# Mutating a minibinder against a winged helix DNA-binding protein

The target is a winged helix DNA-binding protein from Bacillales.

Target sequence: MDSNSQRSQTKAVLTSFREMHKLFRKWGLEVISKSDLTMPQFWILQVIQAGVTMPQKTLVEHLQFSKSTLSTSIEGLVSAGLIERSIPENNRREVQLKLTAKGEQQVQQIFEDPSGLFQRMNRALKKLSPEKIESLLSIQEELYELLLEE

Starting binder sequence: SEVRRLERRIRRIIRRGLRHPEEYDEVMRELAEALEEFSRASPRRAYKLRILEGGYTLEVRKRKGGRTFSYEVRSEDPEWLLRYILNYPLQ

Here is the predicted structure of the unmutated complex.
Amino acid sequence: MDSNSQRSQTKAVLTSFREMHKLFRKWGLEVISKSDLTMPQFWILQVIQAGVTMPQKTLVEHLQFSKSTLSTSIEGLVSAGLIERSIPENNRREVQLKLTAKGEQQVQQIFEDPSGLFQRMNRALKKLSPEKIESLLSIQEELYELLLEE
Amino acid sequence: SEVRRLERRIRRIIRRGLRHPEEYDEVMRELAEALEEFSRASPRRAYKLRILEGGYTLEVRKRKGGRTFSYEVRSEDPEWLLRYILNYPLQ
């Protein structure tokens, strides 16, 4: 394989990932546009799912948003009644976050939206053989491991 | 490096659980052990996964400026916890 063939193959792979990312972003924005959520609020709700209680500060480490963006976004979610704050009985002095019943319903509606990423991906994957799906997962995992060594 | 090798092992354990939900009990036990081993090798962060009757807690301990800080994440859902750790920078 010469350097031009390797370069072309590299560009093709990177282009393929960019195409998929744009599609996922488009579908995410479509779901968000039907709601009063901002993009950071959407991702916060995806992290704090039902049955989860977690410190507010861990979102900074998990979501790659600035502390100020997360703080503002969390305040908006509290005001909208989608999450609640609590202080643990053991007096850790750290605010804990969890979904309200309304918040759980919002998260479920996002997953169930026929125009959203999950349902579109689910319908597309049903048209692929189980063998192709397994191969896709295996290739992505191997590539991820190779890239992590860089 | 030893830390990177252990991190890769942790990711493989998690991915197996996400592919095979019927194995969650075994996966969570293996994950707890792997996180403990990672914690012994890692200079900056330690993790302790506790398996409880009603769910799971993940204690995260960090060293900063000679001090140790810790916090907990609690989940009743093993799938959530696996995805959370998979997307979390362990170092």
């Amino acid at each position: 394989m010469d350097s031009n063939s390797q370069r072309s193959q590299t560009k093709a792979v990177l282009t393929s990932f960019r195409e998929m990312h744009k599609l996922f972003r488009k579908w995410g924005l479509e779901v968000i546009s039907k709601s009063d959520l901002t993009m950071p609020q959407f991702w916060i709700l995806q992290v704090i799912q039902a049955g989860v209680t977690m410190p507010q500060k861990t979102l900074v480490e998990h979501l790659q948003f600035s502390k100020s963006t997360l703080s503002t976004s969390i305040e908006g979610l509290v005001s909208a009644g989608l999450i609640e704050r609590s202080i643990p009985e053991n007096n850790r002095r750290e605010v804990q976050l969890k979904l309200t019943a309304k918040g759980e319903q919002q998260v479920q509606q996002i997953f169930e939206d026929p125009s959203g990423l999950f349902q579109r991906m689910n319908r597309a994957l049903k048209k692929l053989s189980p063998e192709k799906i397994e191969s896709l997962l295996s290739i992505q995992e191997e590539l991820y491991e190779l890239l992590l060594e860089e | 490096s030893e830390v990177r090798r252990l991190e890769r092992r942790i990711r493989r354990i998690i991915r197996r659980g996400l592919r095979h939900p019927e194995e969650y009990d075994e996966v969570m036990r293996e994950l707890a052990e792997a996180l403990e081993e990672f914690s012994r090798a890692s200079p900056r962060r330690a993790y302790k996964l506790r398996i409880l009757e009603g769910g799971y807690t993940l204690e995260v301990r960090k060293r900063k400026g000679g001090r140790t800080f810790s916090y907990e994440v609690r989940s009743e859902d093993p799938e959530w916890l696996l995805r959370y750790i998979l997307n979390y920078p362990l170092q």

All structures, and all verdicts on whether binding rises, falls or holds, are computed rather than measured.

## 1. R15->K and Y84->S

How does the starting binder fare with R15->K in helix 1 and Y84->S in helix 3?

Result: Predicted affinity is much lower, and the mutant cannot be placed reliably on the target. Binder R15 originally lies against target E141 and forms a salt bridge with E145, while binder Y84 rests on target M54 and H62. Lysine keeps the charge but serine gives up the ring, so lost packing is a plausible cause, though neither mutation is tested alone.

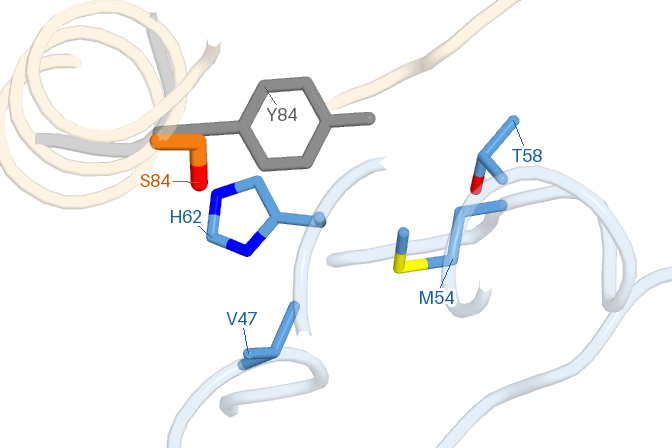
Y84->S laid onto the earlier design's pose, with the old side chain gray, the new one orange, and target V47, M54, T58 and H62 blue. Only one of the repeated predictions is pictured each time, with dashes for its possible hydrogen bonds; the text follows the consensus of the predictions, so the two can differ.

## 2. P89->V

What does P89->V, in helix 3, do to the starting binder?

Result: Predicted affinity is higher, making this the best design so far. Binder P89 only grazes target E61, and V89 has no lasting contact. Elsewhere, binder R11 and S70 gain hydrogen bonds to target Y144 and K57, respectively, and binder R15 gains a salt bridge to target E141. Some contacts disappear, including the salt bridge from binder R45 to target E61. Proline lacks the backbone NH that helices use for hydrogen bonding, so replacing it may let helix 3 settle better.

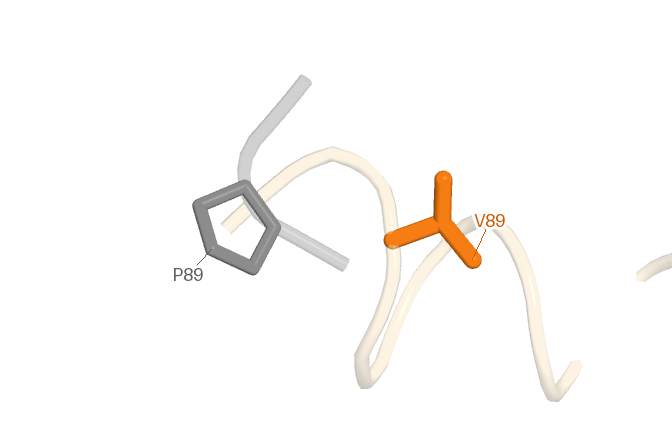
P89->V, with the old binder laid onto the new pose and no target residue near enough to draw.

## 3. R12->Y and E72->D

With V89 carried forward, what follows from R12->Y in the binder's helix 1 and E72->D in strand 3?

Result: The mutant has far lower predicted affinity and no dependable bound arrangement. Beforehand, binder R12 only brushes target E141 and E145, as binder E72 does target P55. Such faint contacts do not explain the loss.

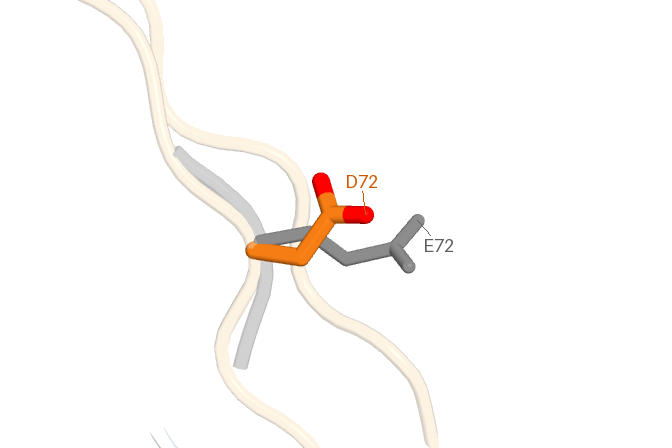
E72->D on the earlier design's pose, with no target residue close enough to show.

## 4. R11->Y and Y84->Q

Suppose the binder takes R11->Y in helix 1 and Y84->Q in helix 3. How does it compare with the best design so far?

Result: Predicted affinity is much lower, with no convincing placement on the target. Before mutation, binder R11 hydrogen-bonds to target Y144 and leans on Y144 and L148, while binder Y84 both packs and hydrogen-bonds with target H62. Glutamine can form hydrogen bonds but, like serine, has no ring. An aromatic face may matter at position 84, although both substitutions come with an arginine change.

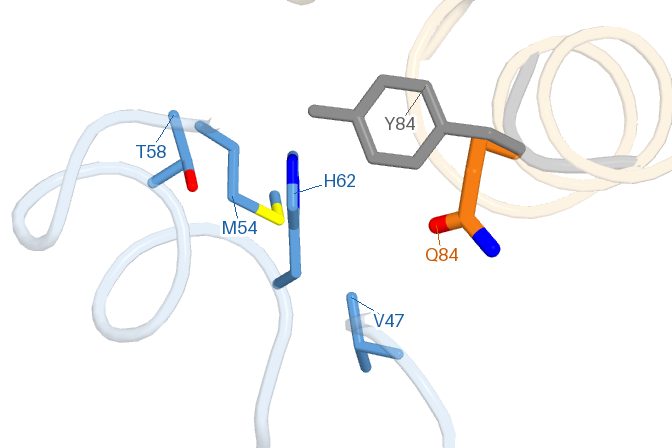
Y84->Q on the earlier design's pose, beside target V47, M54, T58 and H62.

## 5. T57->S and S75->A

What happens when the binder receives T57->S in strand 2 and S75->A in strand 3?

Result: This pair gives higher predicted affinity and joins V89 in the best design so far. Binder position 57 has no persistent target contact with either residue, and position 75 skims target G51 and V52 both before and after. Binder W80 gains packing against target M54, while binder R15 loses its salt bridge to target E141. A subtle change in fit may be responsible, but neither mutation can be credited alone.

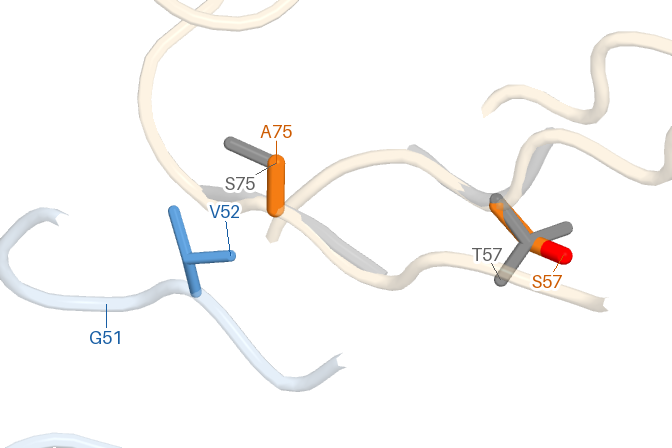
S75->A and T57->S, with target G51 and V52.

## 6. R15->D and F69->K

How does the binder respond to R15->D in helix 1 together with F69->K in strand 3?

Result: Predicted affinity is far lower, and no reliable complex emerges. Binder R15 normally lies along target E141 and pairs with E145, so aspartate would put a negative charge beside acidic residues. Binder F69 covers target K57 and E61, and lysine removes that flat packing surface. Repulsion, lost packing or both could account for the outcome.

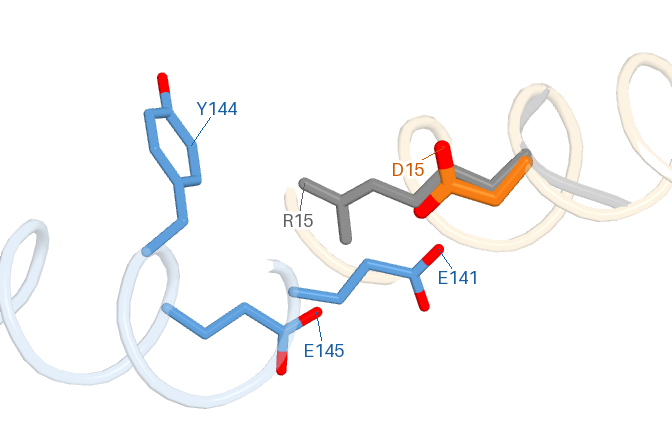
R15->D on the earlier design's pose, with target E141, Y144 and E145.

## 7. K62->I and E72->Q

What is the effect of K62->I in the binder's strand 2 and E72->Q in strand 3?

Result: Much lower predicted affinity follows, and the binder's placement becomes uncertain. Binder K62 forms a salt bridge with target E61, which isoleucine cannot reproduce. Binder E72 has only glancing contact with target T53, M54, P55 and Q96, making the lysine the likelier loss.

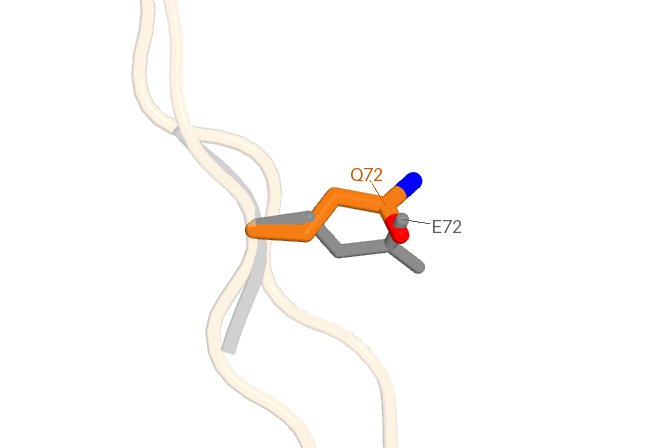
E72->Q on the earlier design's pose, with no target residue within drawing distance.

## 8. R11->D and E76->M

Where does the binder stand after R11->D in helix 1 and E76->M in the loop following strand 3?

Result: Its predicted affinity is much lower, without a trustworthy bound structure. In the best design so far, binder R11 packs and hydrogen-bonds with target Y144. Binder E76 sits against target G51, joined by a hydrogen bond between backbones that methionine could in principle keep. Suspicion therefore leans toward the short, negative aspartate facing an acidic target helix.

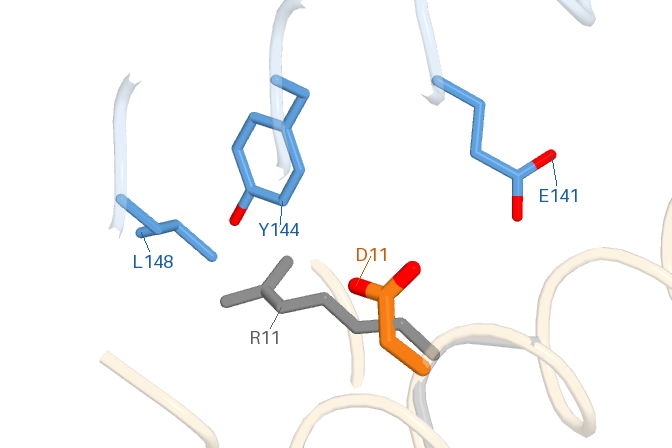
R11->D, with target E141, Y144 and L148.

## 9. I10->L and M28->A

What comes of I10->L in the binder's helix 1 and M28->A in helix 2?

Result: Predicted affinity is higher, and both mutations are carried forward. Neither position makes sustained contact with the target, before or after. Neighboring binder R11 trades its hydrogen bond to target Y144 for a salt bridge with E145. Repacking within the binder may adjust how helix 1 presents its arginines, though the contacts do not establish this.

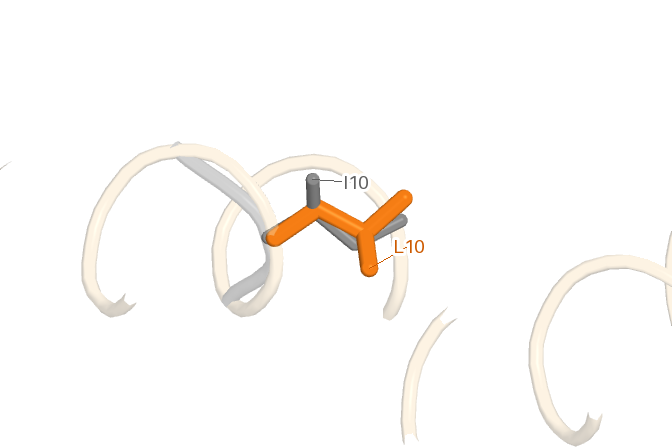
I10->L, with no target residue close enough to appear.

## 10. K62->A

How does the updated binder fare with K62->A alone, in strand 2?

Result: The mutant's predicted affinity is lower. Binder K62 by now only grazes target E61, and alanine keeps no stable contact. The salt bridge between binder R8 and target E145 also disappears. The lysine may supply useful electrostatic attraction even without a close salt bridge.

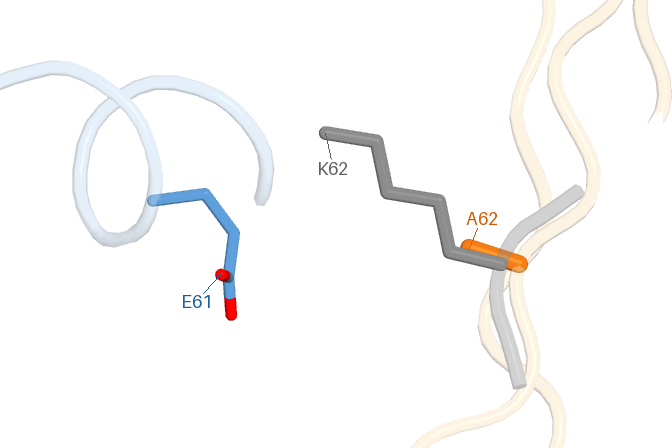
K62->A, with target E61.

## 11. K62->T

What about K62->T at the same binder position?

Result: Predicted affinity is again lower than for the best design so far. The light touch on target E61 gives way to no regular contact. Threonine is polar and generally suits strands, so its sharing alanine's outcome suggests that lysine's charge or reach is what counts.

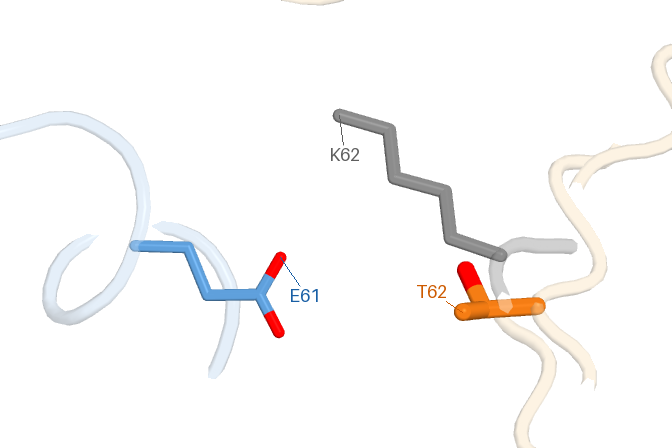
K62->T, with target E61.

## 12. E72->Q and E76->R

What happens with E72->Q in the binder's strand 3 and E76->R in the following loop?

Result: Predicted affinity is about the same, and neither mutation is kept. Binder Q72, like E72, merely brushes target T53, M54 and P55, and it also skims Q96. Binder R76 retains the packing and backbone hydrogen bond with target G51 despite the charge reversal, as suits a main-chain interaction. Tolerance of Q72 here also points toward K62->I as the trouble in mutant 7.

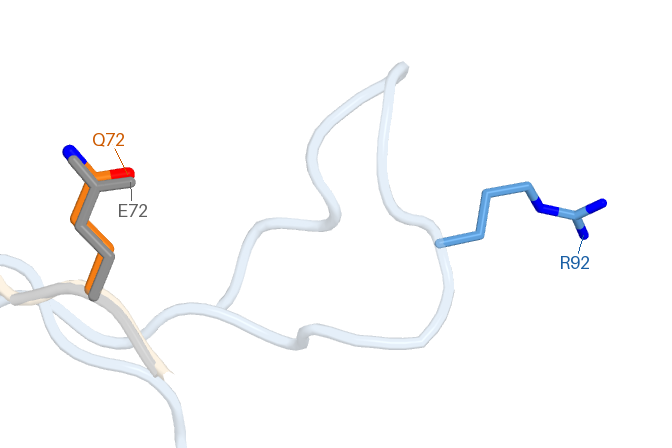
E72->Q, with target R92.

## 13. R67->K

Does R67->K, in the binder's strand 3, alter the prediction?

Result: Predicted affinity is essentially unchanged, so R67 stays. Neither side chain engages the target consistently, and both are positive, which probably explains the indifference.

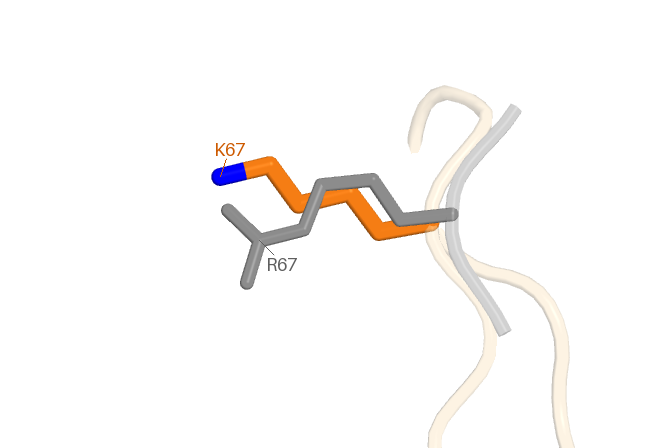
R67->K, with no target residue near enough to show.

## 14. R8->H and R19->F

How do R8->H and R19->F, both in helix 1, affect the binder?

Result: Together they give lower predicted affinity. Binder R8 loses its salt bridges to target E145 and E149, with histidine resting on L148 instead. Binder R19 loses those to target E134 and E141, and phenylalanine hardly reaches L137, against which the arginine packs. Binder R11 also lets go of target E145. The rings apparently cannot make up for the lost charge pairing.

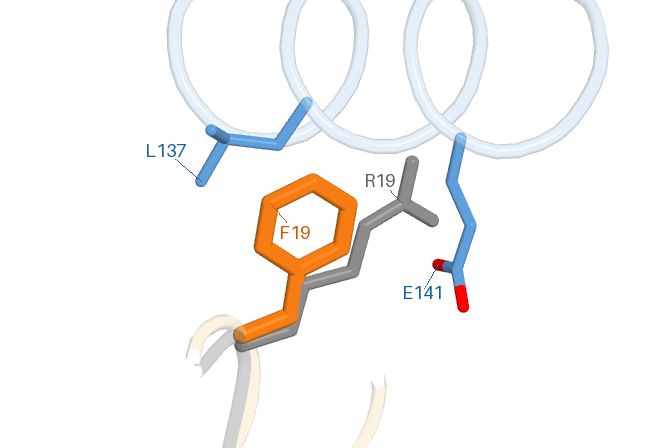
R19->F, with the old binder laid onto the new pose, beside target L137 and E141.

## 15. R4->W and R11->F

What do R4->W and R11->F do in the same binder helix?

Result: Predicted affinity comes out far lower. Binder R4 has no lasting contact to lose, but R11 gives up its packing on target Y144 and its salt bridge with E145. Both new rings settle against target L148. Binder R15 gains packing with target Y144, and binder R19 a hydrogen bond to the backbone of target L137. These gains seem not to offset the lost R11 contacts and reduced positive charge.

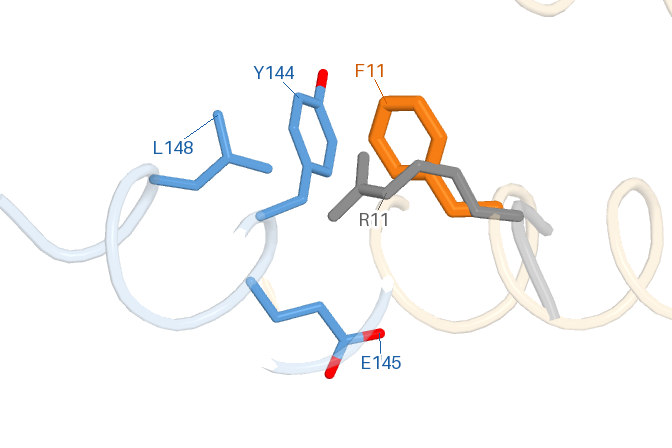
R11->F, with target Y144, E145 and L148.

## 16. R8->K and R74->M

How does the binder fare with R8->K in helix 1 and R74->M in strand 3?

Result: Predicted affinity is much lower, and the mutant has no well-defined position on the target. Binder R8 ordinarily pairs with target E145 and E149, which lysine may span less well than arginine's broad guanidinium group. Binder R74 bonds to target T53 backbone to backbone, as methionine could too. The contacts leave the size of the loss unexplained.

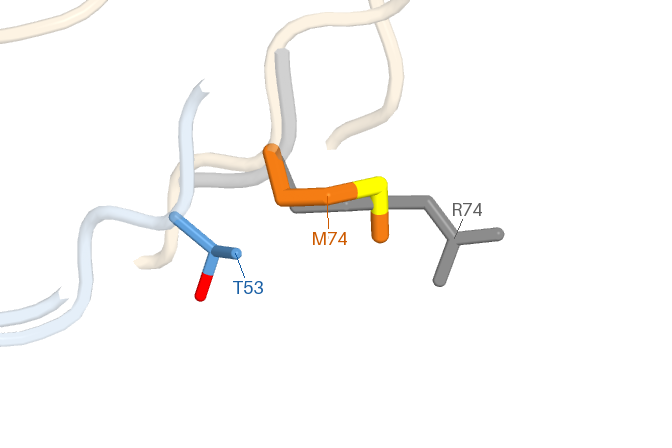
R74->M on the earlier design's pose, with target T53.

## What this target wants from a binder

The best design overall is mutant 9, carrying I10->L, M28->A, T57->S, S75->A and P89->V. Its predicted affinity is much higher than the starting binder's, and its interface is modelled with confidence.

Final binder sequence: SEVRRLERRLRRIIRRGLRHPEEYDEVARELAEALEEFSRASPRRAYKLRILEGGYSLEVRKRKGGRTFSYEVRAEDPEWLLRYILNYVLQ

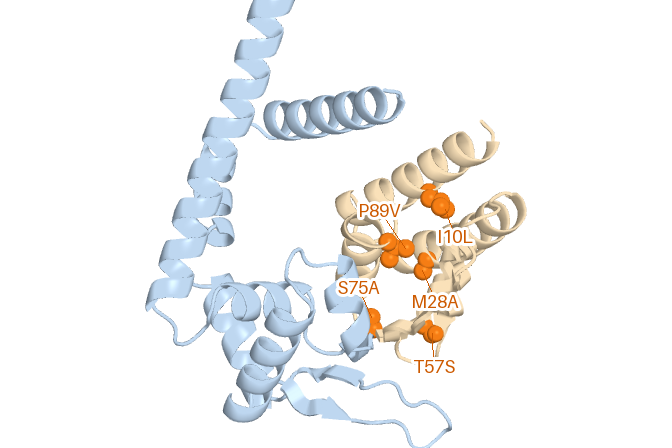
The final complex, with the target pale blue, the binder pale orange and side chains that differ from the start as orange spheres.

The predictions favor arginines at binder positions 8, 11, 15 and 19, where long, positive side chains meet target E134, E141, E145 and E149. They also favor lysine at binder position 62, near target E61.

Binder S70, R74 and E76 make backbone hydrogen bonds with target K57, T53 and G51, respectively. Around them, the favored design keeps aromatic or hydrophobic side chains: binder F69, Y71 and V73 cover target M54, K57, T58 and E61, while binder W80, Y84 and Y88 cover a patch including target V47, V52, M54 and H62. Of these packing residues, only F69 and Y84 are mutated, and never alone.

The predictions argue against acidic or aromatic replacements for the interface arginines, and even mutants with lysine there fare poorly, though all this evidence comes from paired mutations. They also discourage removing binder K62 or the rings at positions 69 and 84. The predicted gains come from positions with little or no target contact, with the main interface side chains left in place.